# A nanobody against HesB: reading the interface

The target is the Fe-S cluster assembly protein HesB from Actinomadura: MLTLTDDAVTAISAMIAKPELPPRSGLRIAPREDDPESFFLILTSDPAPDDHVIDENGARIFLEPRAAKALADKSLHVRADGGGAIAFTLT

The starting binder is a 117-residue nanobody: QVQLVESGGGLVQAGDSLRLSCAASGRTDSILVMGWFRQAPGKERERVASIFLSSGYTDYADSVKGRFTISRDNAKRTLYLQMNTLKPEDTAVYYCAALDSRLRSYWGQGTQVTVSS

Predicted structure:
């Protein structure tokens, strides 16, 4: 299964705990339609019914089934860009 | 760095409609989600509606589903809440809120909505 680094868990849980977000919000990961080897990440509260769910200490990830399979040996990382904005990477 | 100013509140009768506006100014290009909250006297503030800016996806509290619609005009940097079939229990101060990519929250001053029976 996709693993989350401790920093990713901290960042995602802090983000989705914000009151501006609906209570079942999470980070959705899905393959791009034009390049299934690439993935996009989007904040949402509307996962597809067959998405796989990872909930680790309040960090909620929705994995589209093809993404769940393709990323099974990967880790989700987080970093801040030069302006302090949160960015995620898969390695 | 983001300022939010609500308008459009007022006194209306049960069953009426009202549209709230929230003008956003400042560095709005990094906002992830905007929403409407409300607080009645003696009650906790509650989320009413949210809109995710990248996808356009909207989410509503159960108490307002089917009656309220959140929408946004990107060109005018304005968030709207269309409130139909208003009930006395919708009486509250309504706040516009935004969350940016640094997880900073921004809140407006609020606008009063009063629904008489």

The site comprises a helix bearing Ala14 and Met15, a loop from Lys18 to Pro23, a strand from Ile42 to Thr44 leading into Ser45, and the segment Gly83 to Ile86. Numbering is sequential along each chain, with no antibody scheme. All structures and outcomes here are inferred from computational prediction, not measured. Each mutant is built on the best design so far, called the reference, and compared with it; mutated positions always belong to the binder.

## CDR2 and CDR3 on the target's loop and strands

The first mutant changes tyrosine 57 to proline, alanine 98 to arginine and arginine 102 to isoleucine. Once these are adopted, the binder is predicted to hold more loosely. In the reference, Tyr57 rests on target Ser45, and Arg102 hydrogen-bonds to the backbone of target Gly83. The mutant has no reliable placement, so its contacts are unknown.

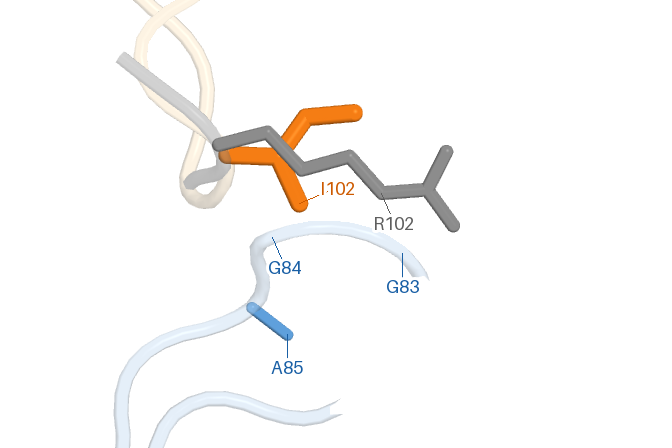
Arginine 102 to isoleucine beside target Gly83, Gly84 and Ala85, with the old side chain gray, the new one orange and the target blue. Here and below, any dashes link polar atoms that lie close in one sampled model; the discussion ignores those that don't recur across predictions.

Next come phenylalanine 52 to valine, leucine 99 to glutamate and arginine 102 to leucine. Predicted outcome: a large loss of affinity. Phe52 normally bridges target Leu21, Pro22 and Leu43 to Ser45, while Leu99 lies against target Lys18 and Glu20. Docking is again uncertain, but valine may be too short, and glutamate may repel Glu20.

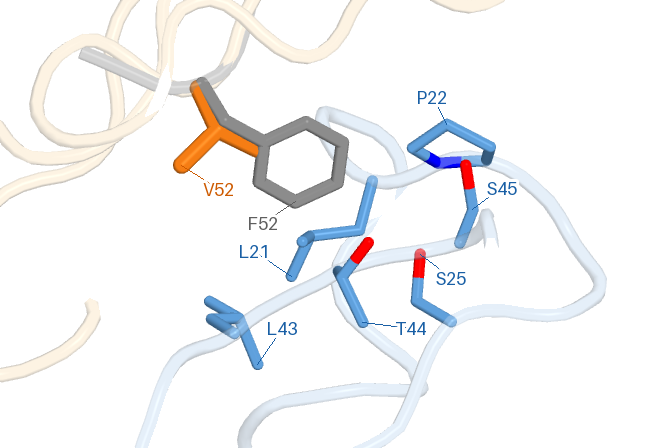
Phenylalanine 52 to valine, overlaid on the reference pose, near target Leu21, Pro22 and Leu43.

Following phenylalanine 52 to leucine and leucine 99 to valine, the modelled complex shows impaired binding. Both side chains stay hydrophobic but shrink, which could loosen packing around the target loop. Without a trustworthy pose, neither can be singled out.

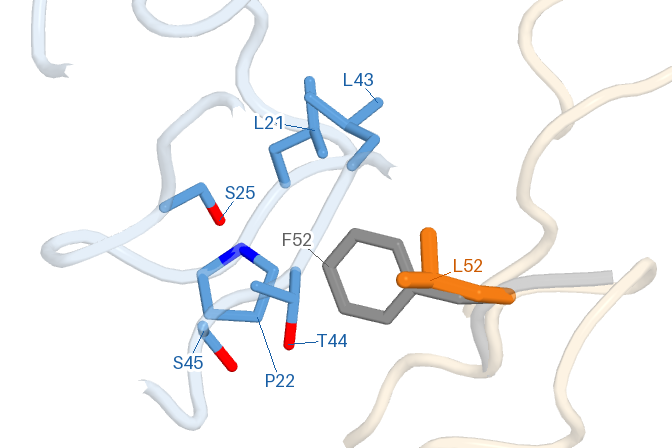
Phenylalanine 52 to leucine, overlaid on the reference pose, near target Leu21, Pro22 and Leu43.

The mutant with leucine 32 to methionine and phenylalanine 52 to leucine looks like a better binder in prediction, and becomes the reference. Leu52 keeps target Leu21, Pro22, Leu43 and Thr44, while neither residue at 32 makes a steady contact, so the contacts leave the gain unexplained. Leu52 is evidently acceptable here, suggesting that the previous mutant suffered from Val99 or lacked help from Met32.

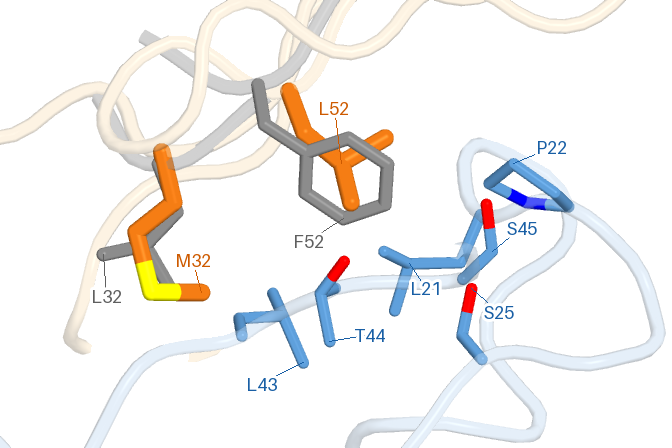
Phenylalanine 52 to leucine, with leucine 32 to methionine, near target Leu21, Pro22, Leu43 and Thr44.

With leucine 52 to phenylalanine and leucine 103 to phenylalanine, the binder is expected to bind more loosely. Phe52 regains target Ser45. Leu103 sat against target Ala14, Met15 and Ile86; Phe103 keeps Met15 but trades the others for Lys18 and Leu43. The backbone hydrogen bond between binder Ser101 and target Ile86 disappears, perhaps because the ring displaces CDR3.

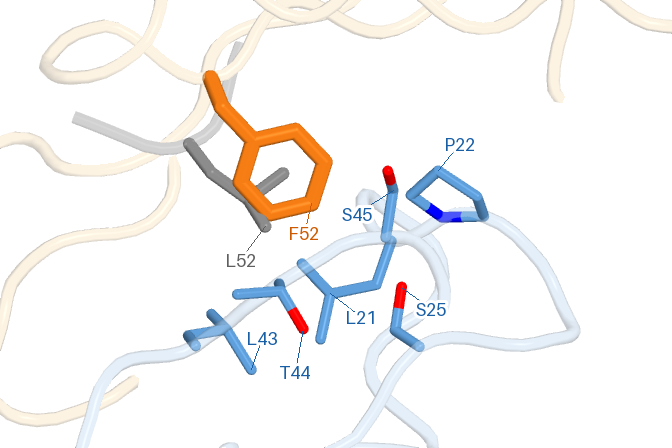
Leucine 52 to phenylalanine near target Leu21, Pro22 and Leu43 to Ser45.

Now combine methionine 32 to phenylalanine, leucine 52 to phenylalanine and leucine 103 to phenylalanine. Predicted outcome: a large loss of affinity. Phe32 reaches target Leu43, Phe52 no longer touches Leu43 or Thr44, and the bond to Ile86 is again missing. Only position 32 differs from the previous mutant, so that third ring probably adds crowding.

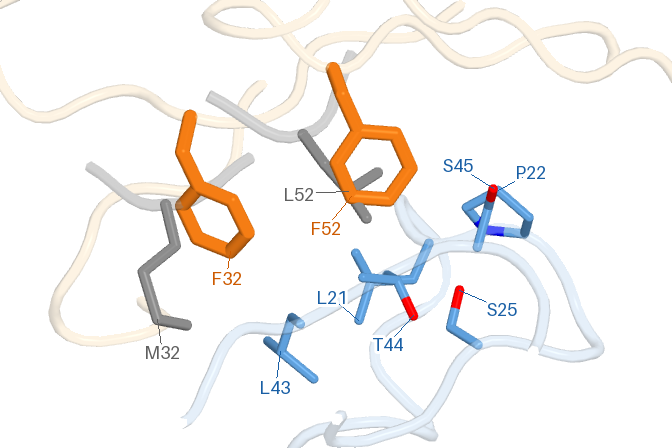
Leucine 52 to phenylalanine and methionine 32 to phenylalanine near target Leu21, Pro22 and Leu43.

## The strand edge and the helix face

Following valine 33 to glycine, tyrosine 57 to glutamate and serine 101 to arginine, the complex shows improved predicted binding, and all three mutations enter the reference. Tyr57 lay against target Ser45 and Asp46; Glu57 meets Thr44 and hydrogen-bonds to both the side chain and backbone of Ser45. Gly33 largely gives up valine's contact with target Glu20 and Leu21, though binder Leu99 now reaches Leu21. Arg101 keeps the main-chain bond to target Ile86. The new polar contacts may help, but the credit cannot be divided.

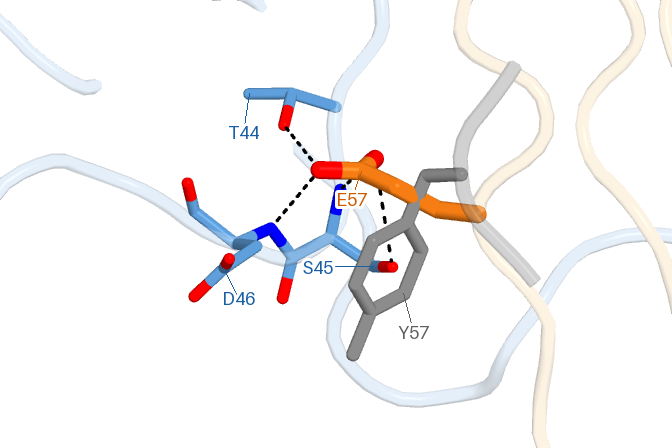
Tyrosine 57 to glutamate beside target Thr44, Ser45 and Asp46.

The mutant with aspartate 59 to serine and leucine 103 to aspartate looks like a much worse binder in the model. Ser59 keeps target Pro22 but loses Pro23. Asp103 forms a salt bridge with target Lys18 while abandoning Ala14, Met15 and Ile86. An exposed ion pair probably repays little of that lost hydrophobic packing.

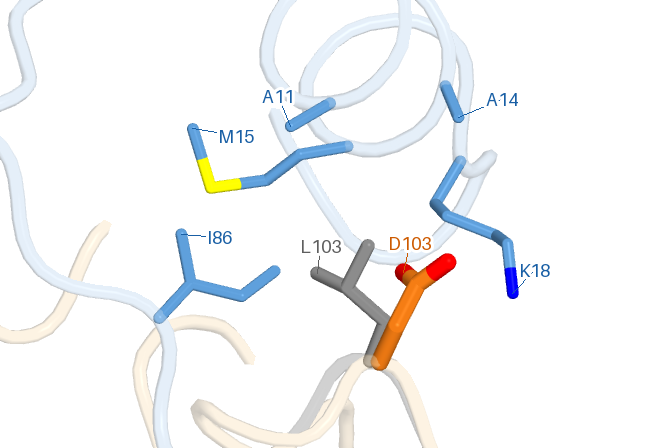
Leucine 103 to aspartate among target Ala14, Met15, Lys18 and Ile86.

Once leucine 52 to phenylalanine, serine 54 to glycine and arginine 102 to aspartate are introduced, predicted binding is far looser. Phe52 reaches nothing new. Gly54 loses serine's contact with target Ile42 and its hydrogen bond to the Leu43 backbone. Asp102 only grazes target Gly84, where arginine covered Gly84 and Ala85, and the bond from binder Arg101 to Ile86 goes too. Attachments to both target strands thus appear to weaken together.

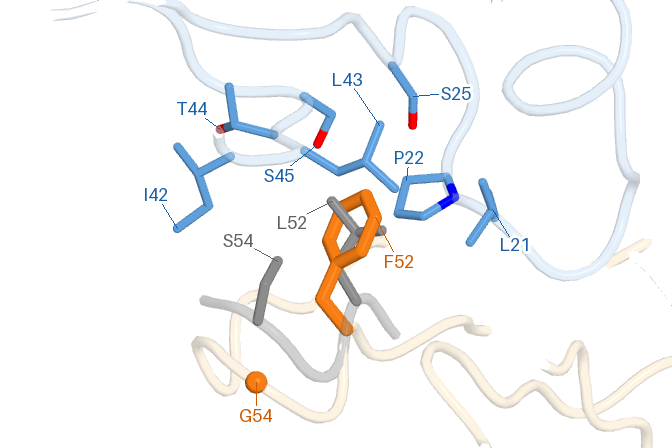
Leucine 52 to phenylalanine and serine 54 to glycine near target Leu21, Pro22 and Ile42 to Ser45.

## Around target Glu20 and Gly84

Take alanine 98 to valine with leucine 99 to isoleucine. Predicted outcome: loss of affinity. Position 98 still only brushes target Glu20, and Ile99 meets the same Lys18, Glu20 and Leu21 as leucine. The contacts offer no explanation, though two adjacent beta-branched residues might strain the base of CDR3.

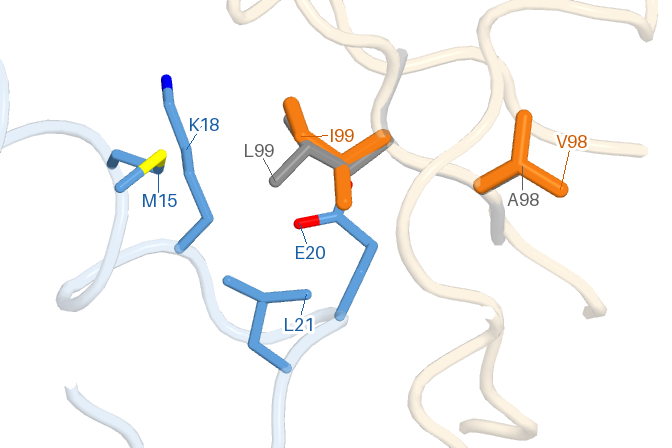
Leucine 99 to isoleucine and alanine 98 to valine near target Lys18, Glu20 and Leu21.

Following serine 54 to asparagine, leucine 99 to phenylalanine and arginine 101 to asparagine, modelled binding is severely impaired. Asn54 stays on target Ile42 but loses the hydrogen bond to Leu43. Phe99 adds target Met15, and Asn101 preserves the backbone bond to Ile86. The missing bond or the ring's bulk could be responsible; an extra contact need not mean a better fit.

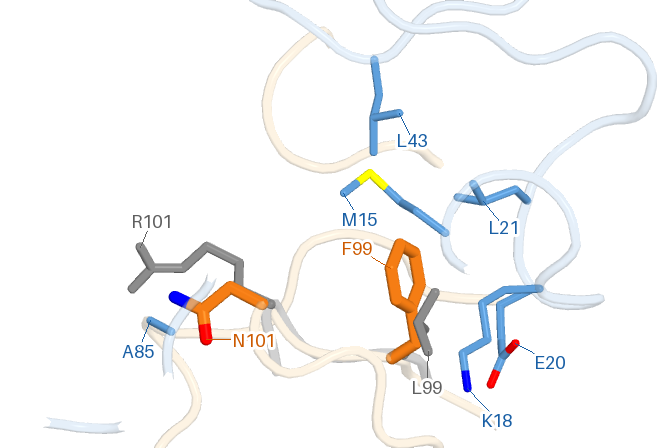
Leucine 99 to phenylalanine and arginine 101 to asparagine near target Met15, Lys18, Glu20, Leu21 and Ala85.

The mutant with methionine 34 to arginine, alanine 98 to lysine and arginine 102 to threonine looks far worse than the reference in predicted binding. Neither new positive charge does more than skim target Glu20. Thr102 keeps target Gly84 but loses Ala85, while binder Arg101 gains a hydrogen bond to Ile86. These modest shifts hardly explain the drop. Positions 34 and 98 usually face into the nanobody's fold, where charges would be costly.

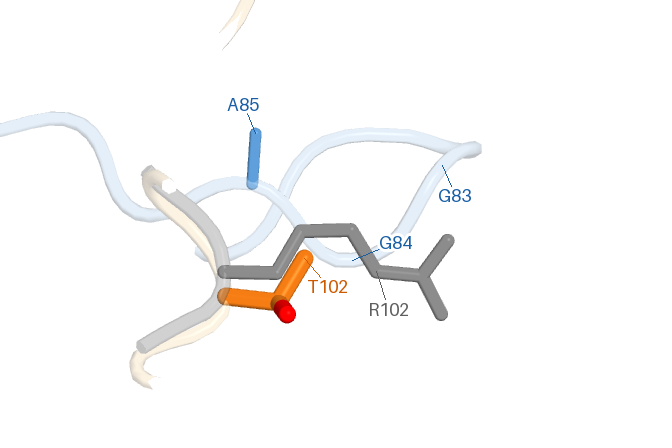
Arginine 102 to threonine beside target Gly83, Gly84 and Ala85.

With leucine 99 to methionine and serine 105 to isoleucine, the binder is expected to hold much more loosely. No dependable pose emerges. In the reference, Ser105 hydrogen-bonds to target Glu20, which isoleucine's side chain cannot do. Flexible methionine may also fit the target loop less well than leucine.

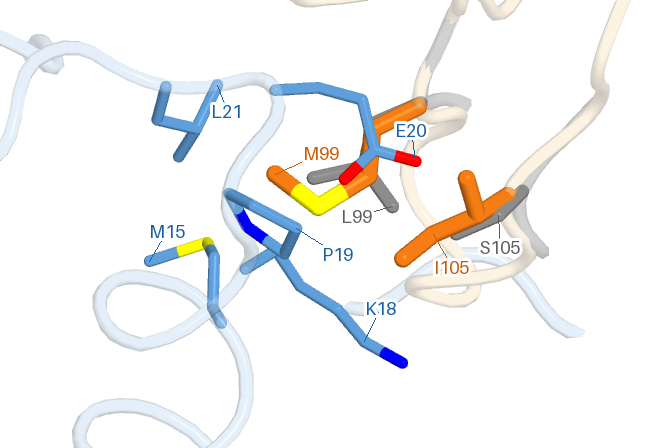
Leucine 99 to methionine and serine 105 to isoleucine, overlaid on the reference pose, near target Lys18 to Leu21.

Consider glycine 33 to histidine with arginine 102 to glutamine. Predicted outcome: a large loss of affinity. The binder's placement is uncertain here too. Histidine might crowd target Glu20 and Leu21, where both glycine and valine were accommodated, and glutamine may not reproduce arginine's fit against target Gly84 and Ala85.

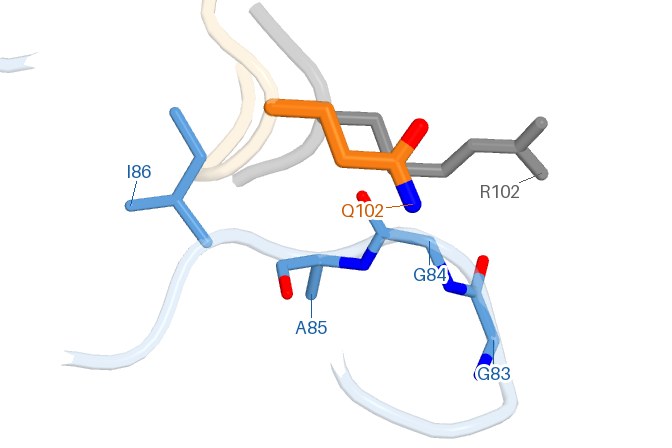
Arginine 102 to glutamine, overlaid on the reference pose, beside target Gly83 to Ile86.

## CDR2 beside target Ile42 and the prolines

Following serine 54 to threonine, serine 55 to threonine and aspartate 59 to glutamate, the complex shows impaired predicted binding. Thr54 retains both serine contacts, Glu59 stays on target Pro22 and Pro23, and Thr55 settles against target Ile42, where serine merely grazed Leu43. The contacts do not account for the decline.

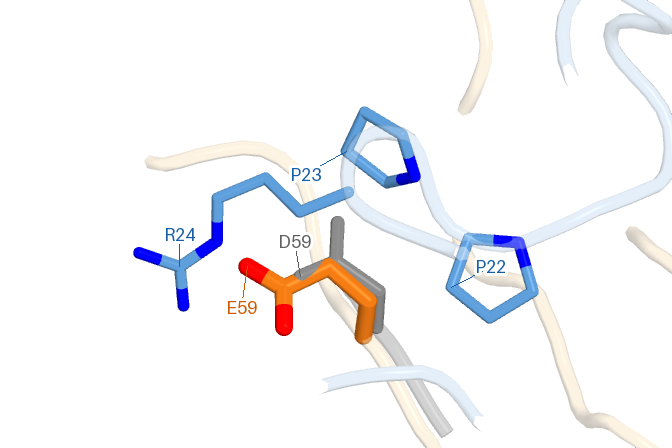
Aspartate 59 to glutamate beside target Pro22, Pro23 and Arg24.

The mutant with leucine 53 to alanine and serine 55 to glutamine looks like a better binder by prediction, and both mutations are kept. Position 53 has no stable target contact before or after. Gln55 lies against target Ile42, but so did Thr55, so that contact alone guarantees nothing. Glutamine's longer reach or the smaller residue at 53 may be responsible.

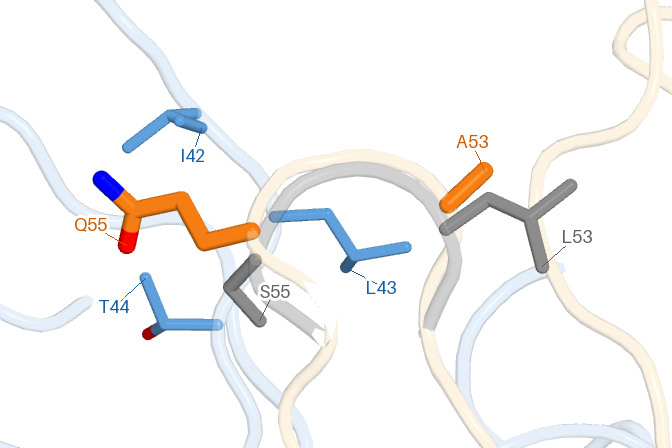
Serine 55 to glutamine and leucine 53 to alanine near target Ile42, Leu43 and Thr44.

## What this target wants

That mutant is the best design overall: QVQLVESGGGLVQAGDSLRLSCAASGRTDSIMGMGWFRQAPGKERERVASILASQGETDYADSVKGRFTISRDNAKRTLYLQMNTLKPEDTAVYYCAALDRRLRSYWGQGTQVTVSS

It carries Met32, Gly33, Leu52, Ala53, Gln55, Glu57 and Arg101, and is predicted to bind far better than the start. Its interface is confidently modelled, with Met32 now touching target Met15.

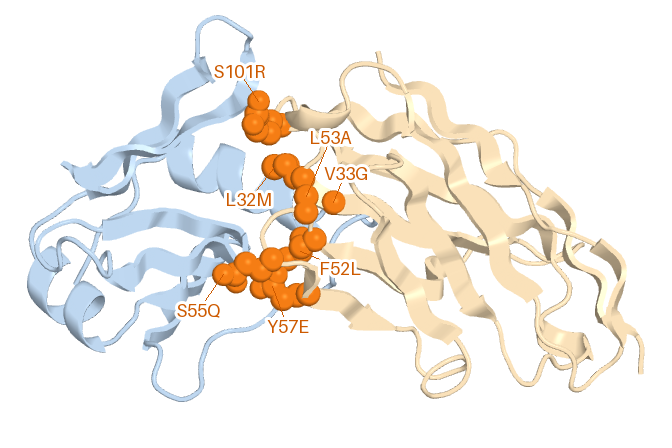
The final complex, with the target pale blue, the binder pale orange and side chains that differ from the start as orange spheres.

Because mutations came in groups, most single-position preferences are inferences. The predictions favor leucine at three hydrophobic anchors: binder 52 between target Leu21, Pro22 and Leu43; 99 against Lys18, Glu20 and Leu21; and 103 against Ala14, Met15 and Ile86.

Around these, they favor small hydrogen-bonding side chains, with binder Ser54 facing the Leu43 backbone and Ser105 facing Glu20. Longer polar residues suit the rim: binder Gln55 on Ile42, Glu57 on Thr44 and Ser45, and Arg102 on Gly84 and Ala85. Binder Asp59 stays on the two prolines, and the backbone at 101 should remain paired with Ile86.

The predictions discourage aromatic bulk at binder positions 32, 33, 99 and 103, charges at 34, 99 and 103, anything larger than alanine at 98, and replacing Arg102.